# Side-chain chemistry at a nanobody interface with an NTF2-related export protein

A binder for a chemically mixed surface must cover nonpolar groups without stranding the polar ones beside them, which give up water when the complex forms. This site on the NTF2-related export protein from Pucciniomycotina poses that problem: its helices and adjoining loops set aromatic and aliphatic side chains among charges, amides and hydroxyls.

Target sequence: MSNPTDVATQFVQFYYEKFDSDRSQLAPLYRDQSMLTFEANPYVGTTNIVKKLQELSFTKVSHQVHTLDAQPSNSSNPSIIVLVTGALLVDGEENPLKFSQAFHLVQENGTYFVLNDVFRLVLVSSFFFRSQAVRFSSSL

Starting nanobody (VHH): EVQLVESGGGLVQPGRSLTLSCAASGFTVSDYWNGWYRQAPGKQRELVAAILDFSTNYADSVKGRFTISRDNAKNSIYLQMNSLRPEDTALYYCAANKLGSPDFYWGQGTQVTVSS

Predicted starting complex, target first:
Amino acid sequence: MSNPTDVATQFVQFYYEKFDSDRSQLAPLYRDQSMLTFEANPYVGTTNIVKKLQELSFTKVSHQVHTLDAQPSNSSNPSIIVLVTGALLVDGEENPLKFSQAFHLVQENGTYFVLNDVFRLVLVSSFFFRSQAVRFSSSL
Amino acid sequence: EVQLVESGGGLVQPGRSLTLSCAASGFTVSDYWNGWYRQAPGKQRELVAAILDFSTNYADSVKGRFTISRDNAKNSIYLQMNSLRPEDTALYYCAANKLGSPDFYWGQGTQVTVSS
């Protein structure tokens, strides 16, 4: 039986690999009832979620995972709460954007899907970093 | 070897209907996530409709007009497109993914052009 941390680690590696290479291929990880909150804006369902992720206006991104925490969240129906903190390198920018992302993974027919996805840039006080965060967050 | 072959595209007038077909070989469609994507000139490829088991989902722009379906006996996926609009003009792709696998399969696409 895979423990929650091993599942979360493999999921996060897979998720960011697809995100950084081809966001359209994230669609099988979501369902009609899935919800993404991206910088306070909610998106419901696979097609809306994937559309939002594809509309982020950068050609190249790289996720760097700094921390990953995982907890089982339901003993009768396997599910995992995952918290990731890390940095984003966007379009060759020198200064990485700090982020936090939470996933709620729920098992269905032997595989996990994302029921909840919450993403936040972690803002810093410097004007320079806030400008980069605004560009990433406001991309369409 | 996995293959997806789309057919059924063409030139149609606004308000008319088309049915796209996707014939699959090398895998069983009912064991996979299946989707229809489209890409208009100058735009990113977008997911239009998806089916997994008995669950379907659709882009907001096509809800109520498009229907994805699967025929397990023919190992095929369909997209019924009704009330077509010029905005639906795009190259349409069939896609498949076995859940838990990194492999994502694409067809070569079939062109749909909606124009008077």

Residues are numbered sequentially along each chain, not by an antibody convention. All structures and outcomes are computed, with each verdict resting on a predicted complex rather than an experiment. Every design is compared with the parent sequence, the highest-ranked one so far.

In the starting model, binder residues Trp33 in CDR1 and Asn97, Leu99 and Phe104 in CDR3 gather around target Pro28. The framework also takes part, with Tyr37, Gln44 and Arg45 making polar contacts and Leu47 resting against target Thr47.

## Phe54Arg

With Phe54Arg in CDR2, the design ranks higher and becomes the parent sequence. Neither side chain keeps a stable contact with the target. Elsewhere, binder Asn57 gains packing against target Thr47 and a hydrogen bond to its backbone, while binder Gln44 stops packing against target Gln54. Any benefit is probably indirect, perhaps through the way CDR2 settles.

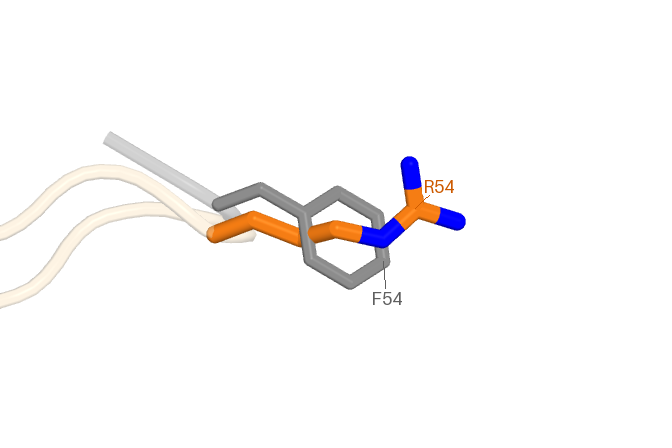
Phe54Arg, with the old side chain gray and the new one orange; target residues, blue in close-ups, are too distant to appear here. In every panel, a dashed line is a polar contact in that particular model; a bond that most other predictions lack is treated as absent in the text.

## Pro102Glu

The CDR3 edit Pro102Glu reduces predicted binding and is not kept. Proline lies against target Phe14, and its backbone hydrogen-bonds to target Lys18. Glutamate preserves the packing but loses the bond and brings its negative charge near target Glu17. Repulsion, the missing bond and a less constrained loop may all contribute.

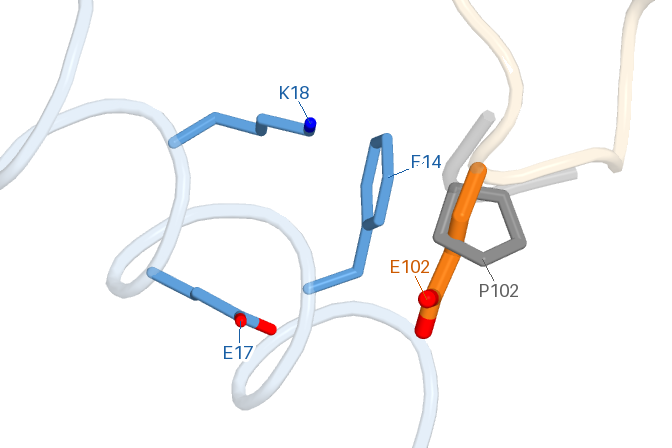
Pro102Glu beside target Phe14, Glu17 and Lys18.

## Pro102Phe

Pro102Phe ranks far lower than the parent sequence, so proline stays. The contacts with target Phe14 and Lys18 both survive, and the loss of packing between binder Asn57 and target Thr47 hardly explains so large a drop. Together, the two replacements suggest that this position favors proline's compact, backbone-restraining ring.

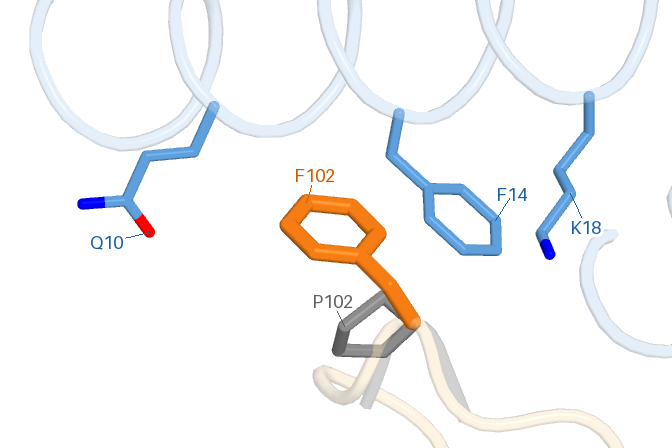
Pro102Phe with target Gln10, Phe14 and Lys18.

## Gly100Ser

Gly100Ser, also in CDR3, underperforms in silico and is set aside. Glycine only grazes target Thr111, whereas serine hydrogen-bonds to it. Binder Asp53 also gains a bond to target Asn109 and binder Gln44 regains packing against target Gln54, although binder Asn57 no longer packs against target Thr47. The added bonds may not repay the cost of taking polar groups out of water.

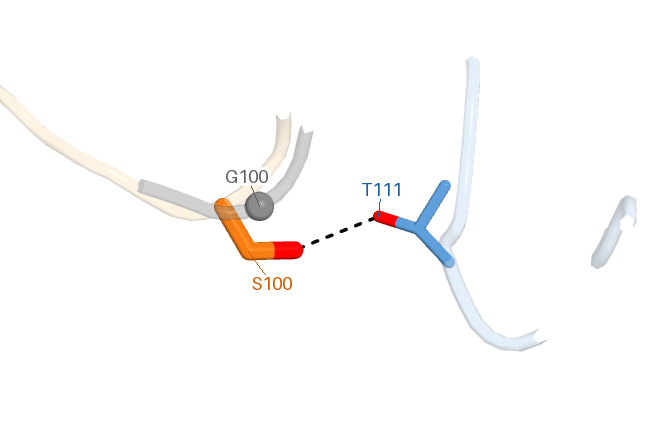
Gly100Ser next to target Thr111.

## Leu99Met

Predicted binding is reduced by the neighboring edit Leu99Met, and the parent sequence stands. Both side chains lie against target Pro28 and Thr111. Again, binder Asp53 gains its bond to target Asn109 while binder Asn57 loses its packing against target Thr47. The contacts offer no clear cause, though the more flexible methionine may cost more to hold in place.

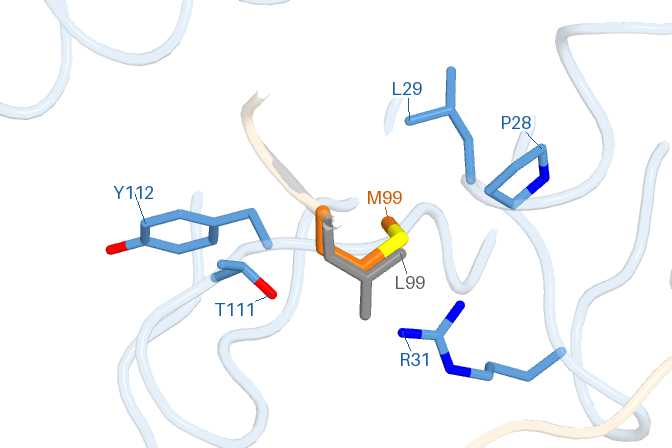
Leu99Met among target Pro28, Leu29, Arg31, Thr111 and Tyr112.

## Trp33Ile

The design carrying Trp33Ile in CDR1 ranks far lower and is dropped. Tryptophan covers target Ala27 and Pro28, but with isoleucine the nanobody cannot be placed reliably on the target. Flat aromatic faces pair well with proline rings, and a smaller, branched side chain probably cannot supply the same surface.

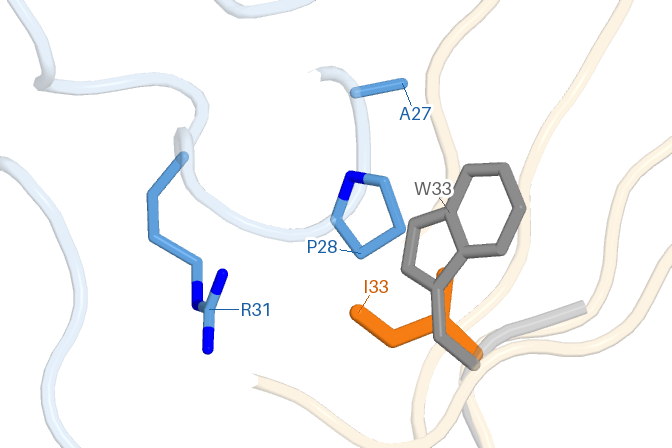
Trp33Ile laid onto the parent sequence's pose, near target Ala27, Pro28 and Arg31.

## Asn57Tyr

Asn57Tyr in CDR2 greatly reduces predicted binding and is not carried forward. Asparagine hydrogen-bonds to target Asp32 and to both the side chain and backbone of target Thr47, against which it also packs. The tyrosine design yields no trustworthy binding geometry, so its contacts are unknown. The ring is plausibly too bulky for this polar spot.

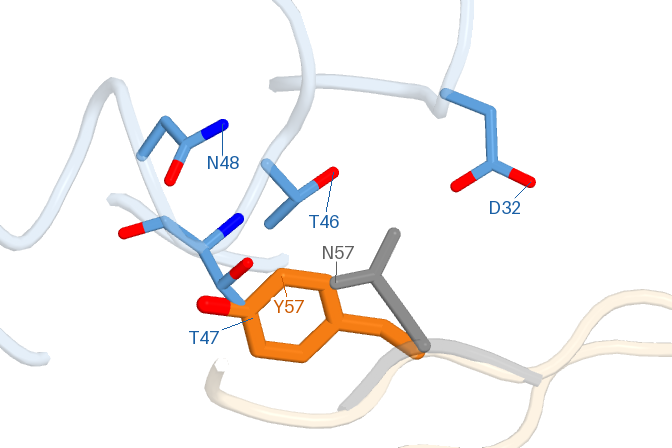
Asn57Tyr superimposed on the parent sequence's pose, with target Asp32, Thr46, Thr47 and Asn48.

## Asp53Glu

Asp53Glu, which lengthens a CDR2 side chain, ranks lower, and aspartate is retained. Aspartate only brushes target Asn109 in the parent sequence, while glutamate reaches it with a hydrogen bond. Binder Asn57 meanwhile loses its packing against target Thr47. The new bond may be worth too little to offset that loss and the ordering of a longer side chain.

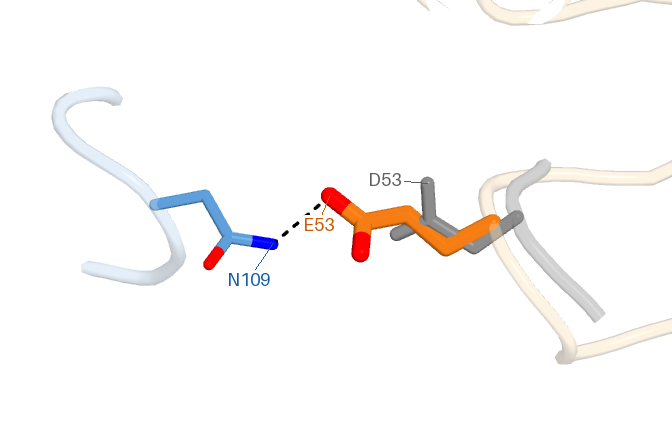
Asp53Glu alongside target Asn109.

## Leu52Ile

The CDR2 edit Leu52Ile underperforms in silico, leaving the parent sequence in place. Both isomers rest against target Arg31, so the contacts do not account for the difference. Branching closer to the backbone may suit the loop less well.

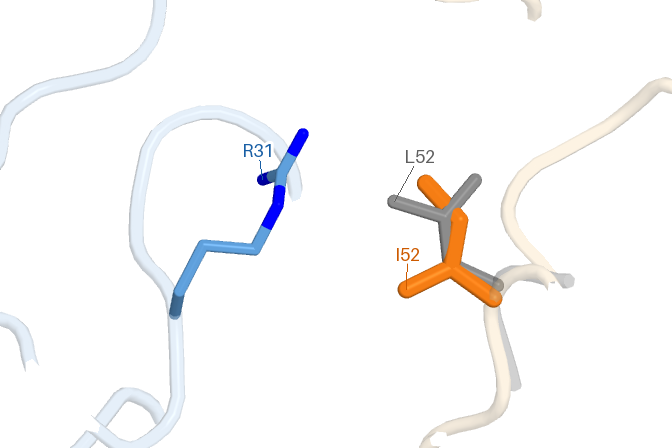
Leu52Ile beside target Arg31.

## Tyr58Thr/Leu99Thr/Gly100Tyr

Tyr58Thr/Leu99Thr/Gly100Tyr, spanning CDR2 and CDR3, outperforms the parent sequence in silico, and all three edits are carried forward. Where glycine scarcely met the target, Tyr100 packs against target Phe11, Phe14, Leu29 and Thr111 and hydrogen-bonds to the backbone of target Tyr112. The threonines make less contact than their predecessors. Thr58 loses a backbone hydrogen bond to target Thr47, and Thr99 keeps target Thr111 but releases Pro28.

Elsewhere, binder Asp53 bonds to target Asn109 and binder Ala59 settles against target Thr47, while binder Leu52, Asn57 and Pro102 lose their packing against target Arg31, Thr47 and Phe14, respectively. Burying a ring in a hydrophobic patch is an attractive explanation, but this design alone cannot divide the credit among its edits.

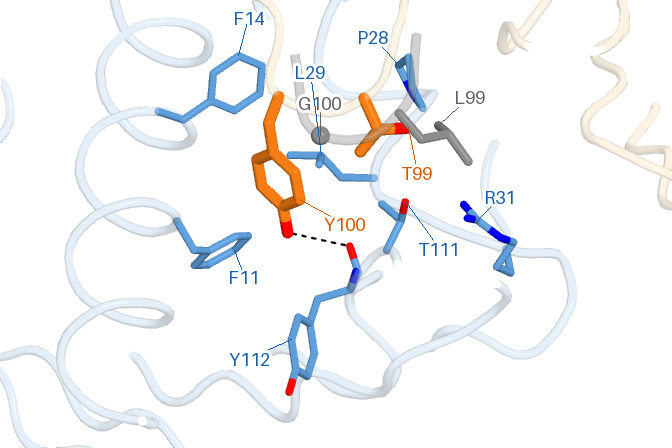
Gly100Tyr and Leu99Thr with target Phe11, Phe14, Pro28, Leu29, Arg31, Thr111 and Tyr112.

## Asn57Thr

Predicted binding is improved by Asn57Thr, which joins the parent sequence. Threonine keeps the hydrogen bond to target Asp32 but gives up asparagine's packing there and its bonds to target Thr47. The contacts alone therefore do not explain the gain. Taken with the tyrosine result, it suggests that a small polar residue fits best, and that the bonds to Thr47 are dispensable in this background.

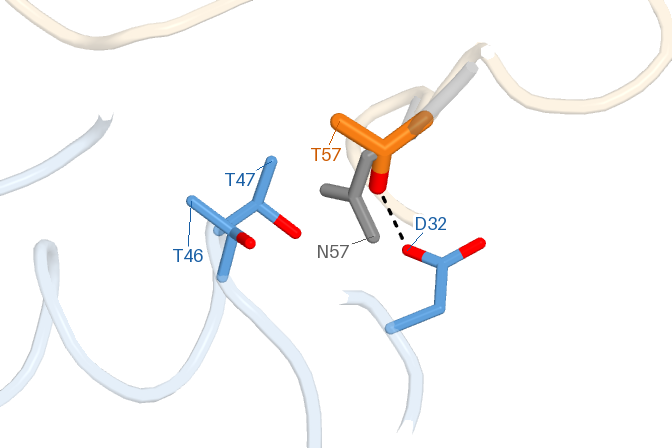
Asn57Thr near target Asp32, Thr46 and Thr47.

## Ala59Gln

Ala59Gln in CDR2 leaves predicted binding essentially unchanged, and alanine remains. Both residues lean on target Thr47, and the glutamine amide finds no new partner on the target. Atoms near the backbone probably suffice for this contact.

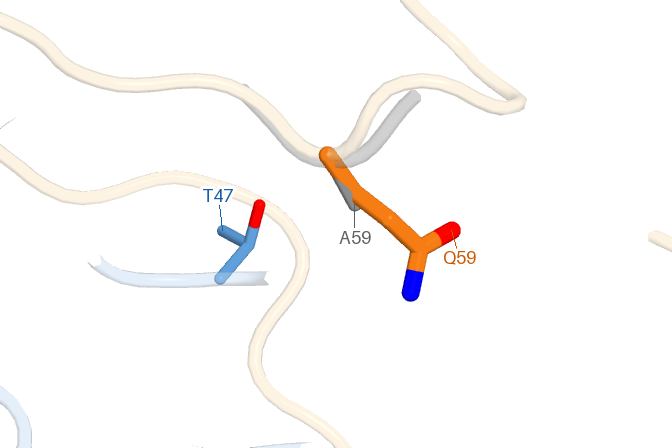
Ala59Gln next to target Thr47.

## Phe104Tyr

With Phe104Tyr in CDR3, the design ranks far lower and is discarded. Either ring sits against target Gln25 and Pro28, so the contacts reveal no cause. One possibility is that the added hydroxyl is crowded, or is shielded from water without a compensating hydrogen bond.

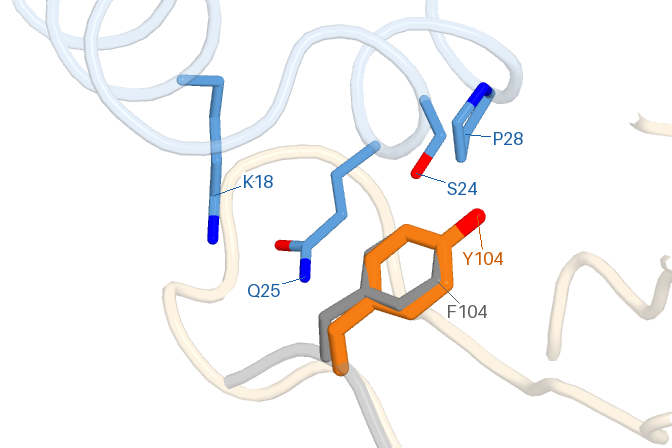
Phe104Tyr among target Lys18, Ser24, Gln25 and Pro28.

## Tyr100Val

Tyr100Val underperforms by a wide margin in silico, so tyrosine is kept. Valine makes only glancing contact with target Thr111, forfeiting the packing against target Phe11, Phe14 and Leu29 and the bond to the backbone of target Tyr112. Binder Asp60 also loses a hydrogen bond to target Asn48. This edit isolates position 100 and supports a major role for tyrosine, as valine appears too short to reach the patch.

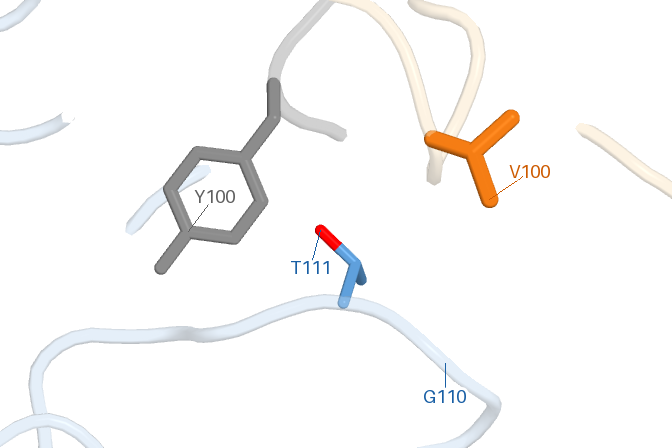
Tyr100Val with the parent binder laid onto the new pose, near target Gly110 and Thr111.

## Tyr100Leu

Predicted binding is sharply reduced by Tyr100Leu, and the edit is not adopted. No dependable placement emerges to compare with tyrosine's packing and hydrogen bond. Leucine is larger than valine but likewise lacks a ring and a hydroxyl, so hydrophobicity alone seems insufficient. Neither design separates the ring's contribution from the hydroxyl's.

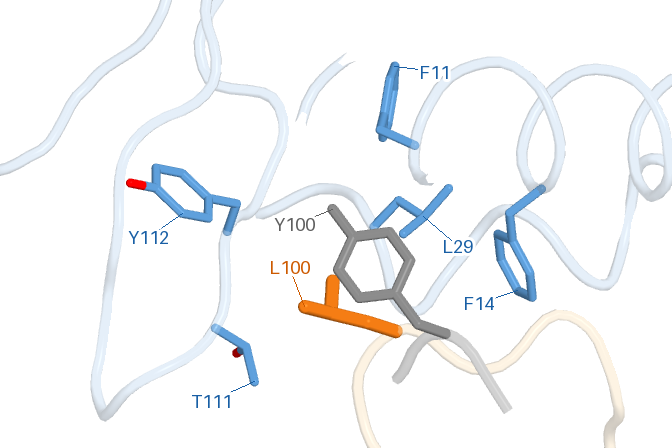
Tyr100Leu laid onto the parent sequence's pose, with target Phe11, Phe14, Leu29, Thr111 and Tyr112.

## Phe54Arg/Asn57Thr/Tyr58Thr/Leu99Thr/Gly100Tyr

The best design overall combines these five edits and ranks far higher than the starting nanobody.

Final sequence: EVQLVESGGGLVQPGRSLTLSCAASGFTVSDYWNGWYRQAPGKQRELVAAILDRSTTTADSVKGRFTISRDNAKNSIYLQMNSLRPEDTALYYCAANKTYSPDFYWGQGTQVTVSS

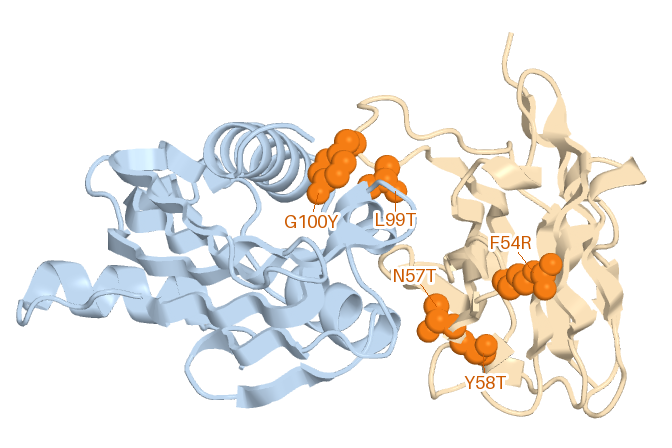
The whole final complex, with the target pale blue, the binder pale orange and the side chains that differ from the start as orange spheres.

The predictions favor a binder that brings aromatic side chains to two nonpolar areas. Binder Trp33 and Phe104, joined by Asn97, cover target Pro28 and its neighbors. Binder Tyr100 reaches target Phe11, Phe14 and Leu29 while bonding to the backbone of target Tyr112.

Around these anchors, the preferred binder residues are proline at 102, a small polar threonine at 57 facing target Asp32, aspartate over glutamate at 53 and leucine over isoleucine at 52. Arginine is favored over phenylalanine at 54 despite making no lasting contact, and position 59 accepts alanine or glutamine. The threonines at 58 and 99 are not tested alone, and the framework contacts with target Ser24, Thr47, Asn48 and Gln54 are not probed by any edit.

The predictions disfavor aliphatic replacements for the rings at binder positions 33 and 100, bulky rings at 57 and 102, a hydroxyl on the ring at 104, and a negative charge near target Glu17. They favor side chains whose size and shape fit the site, and an extra hydrogen bond alone does not ensure a higher rank.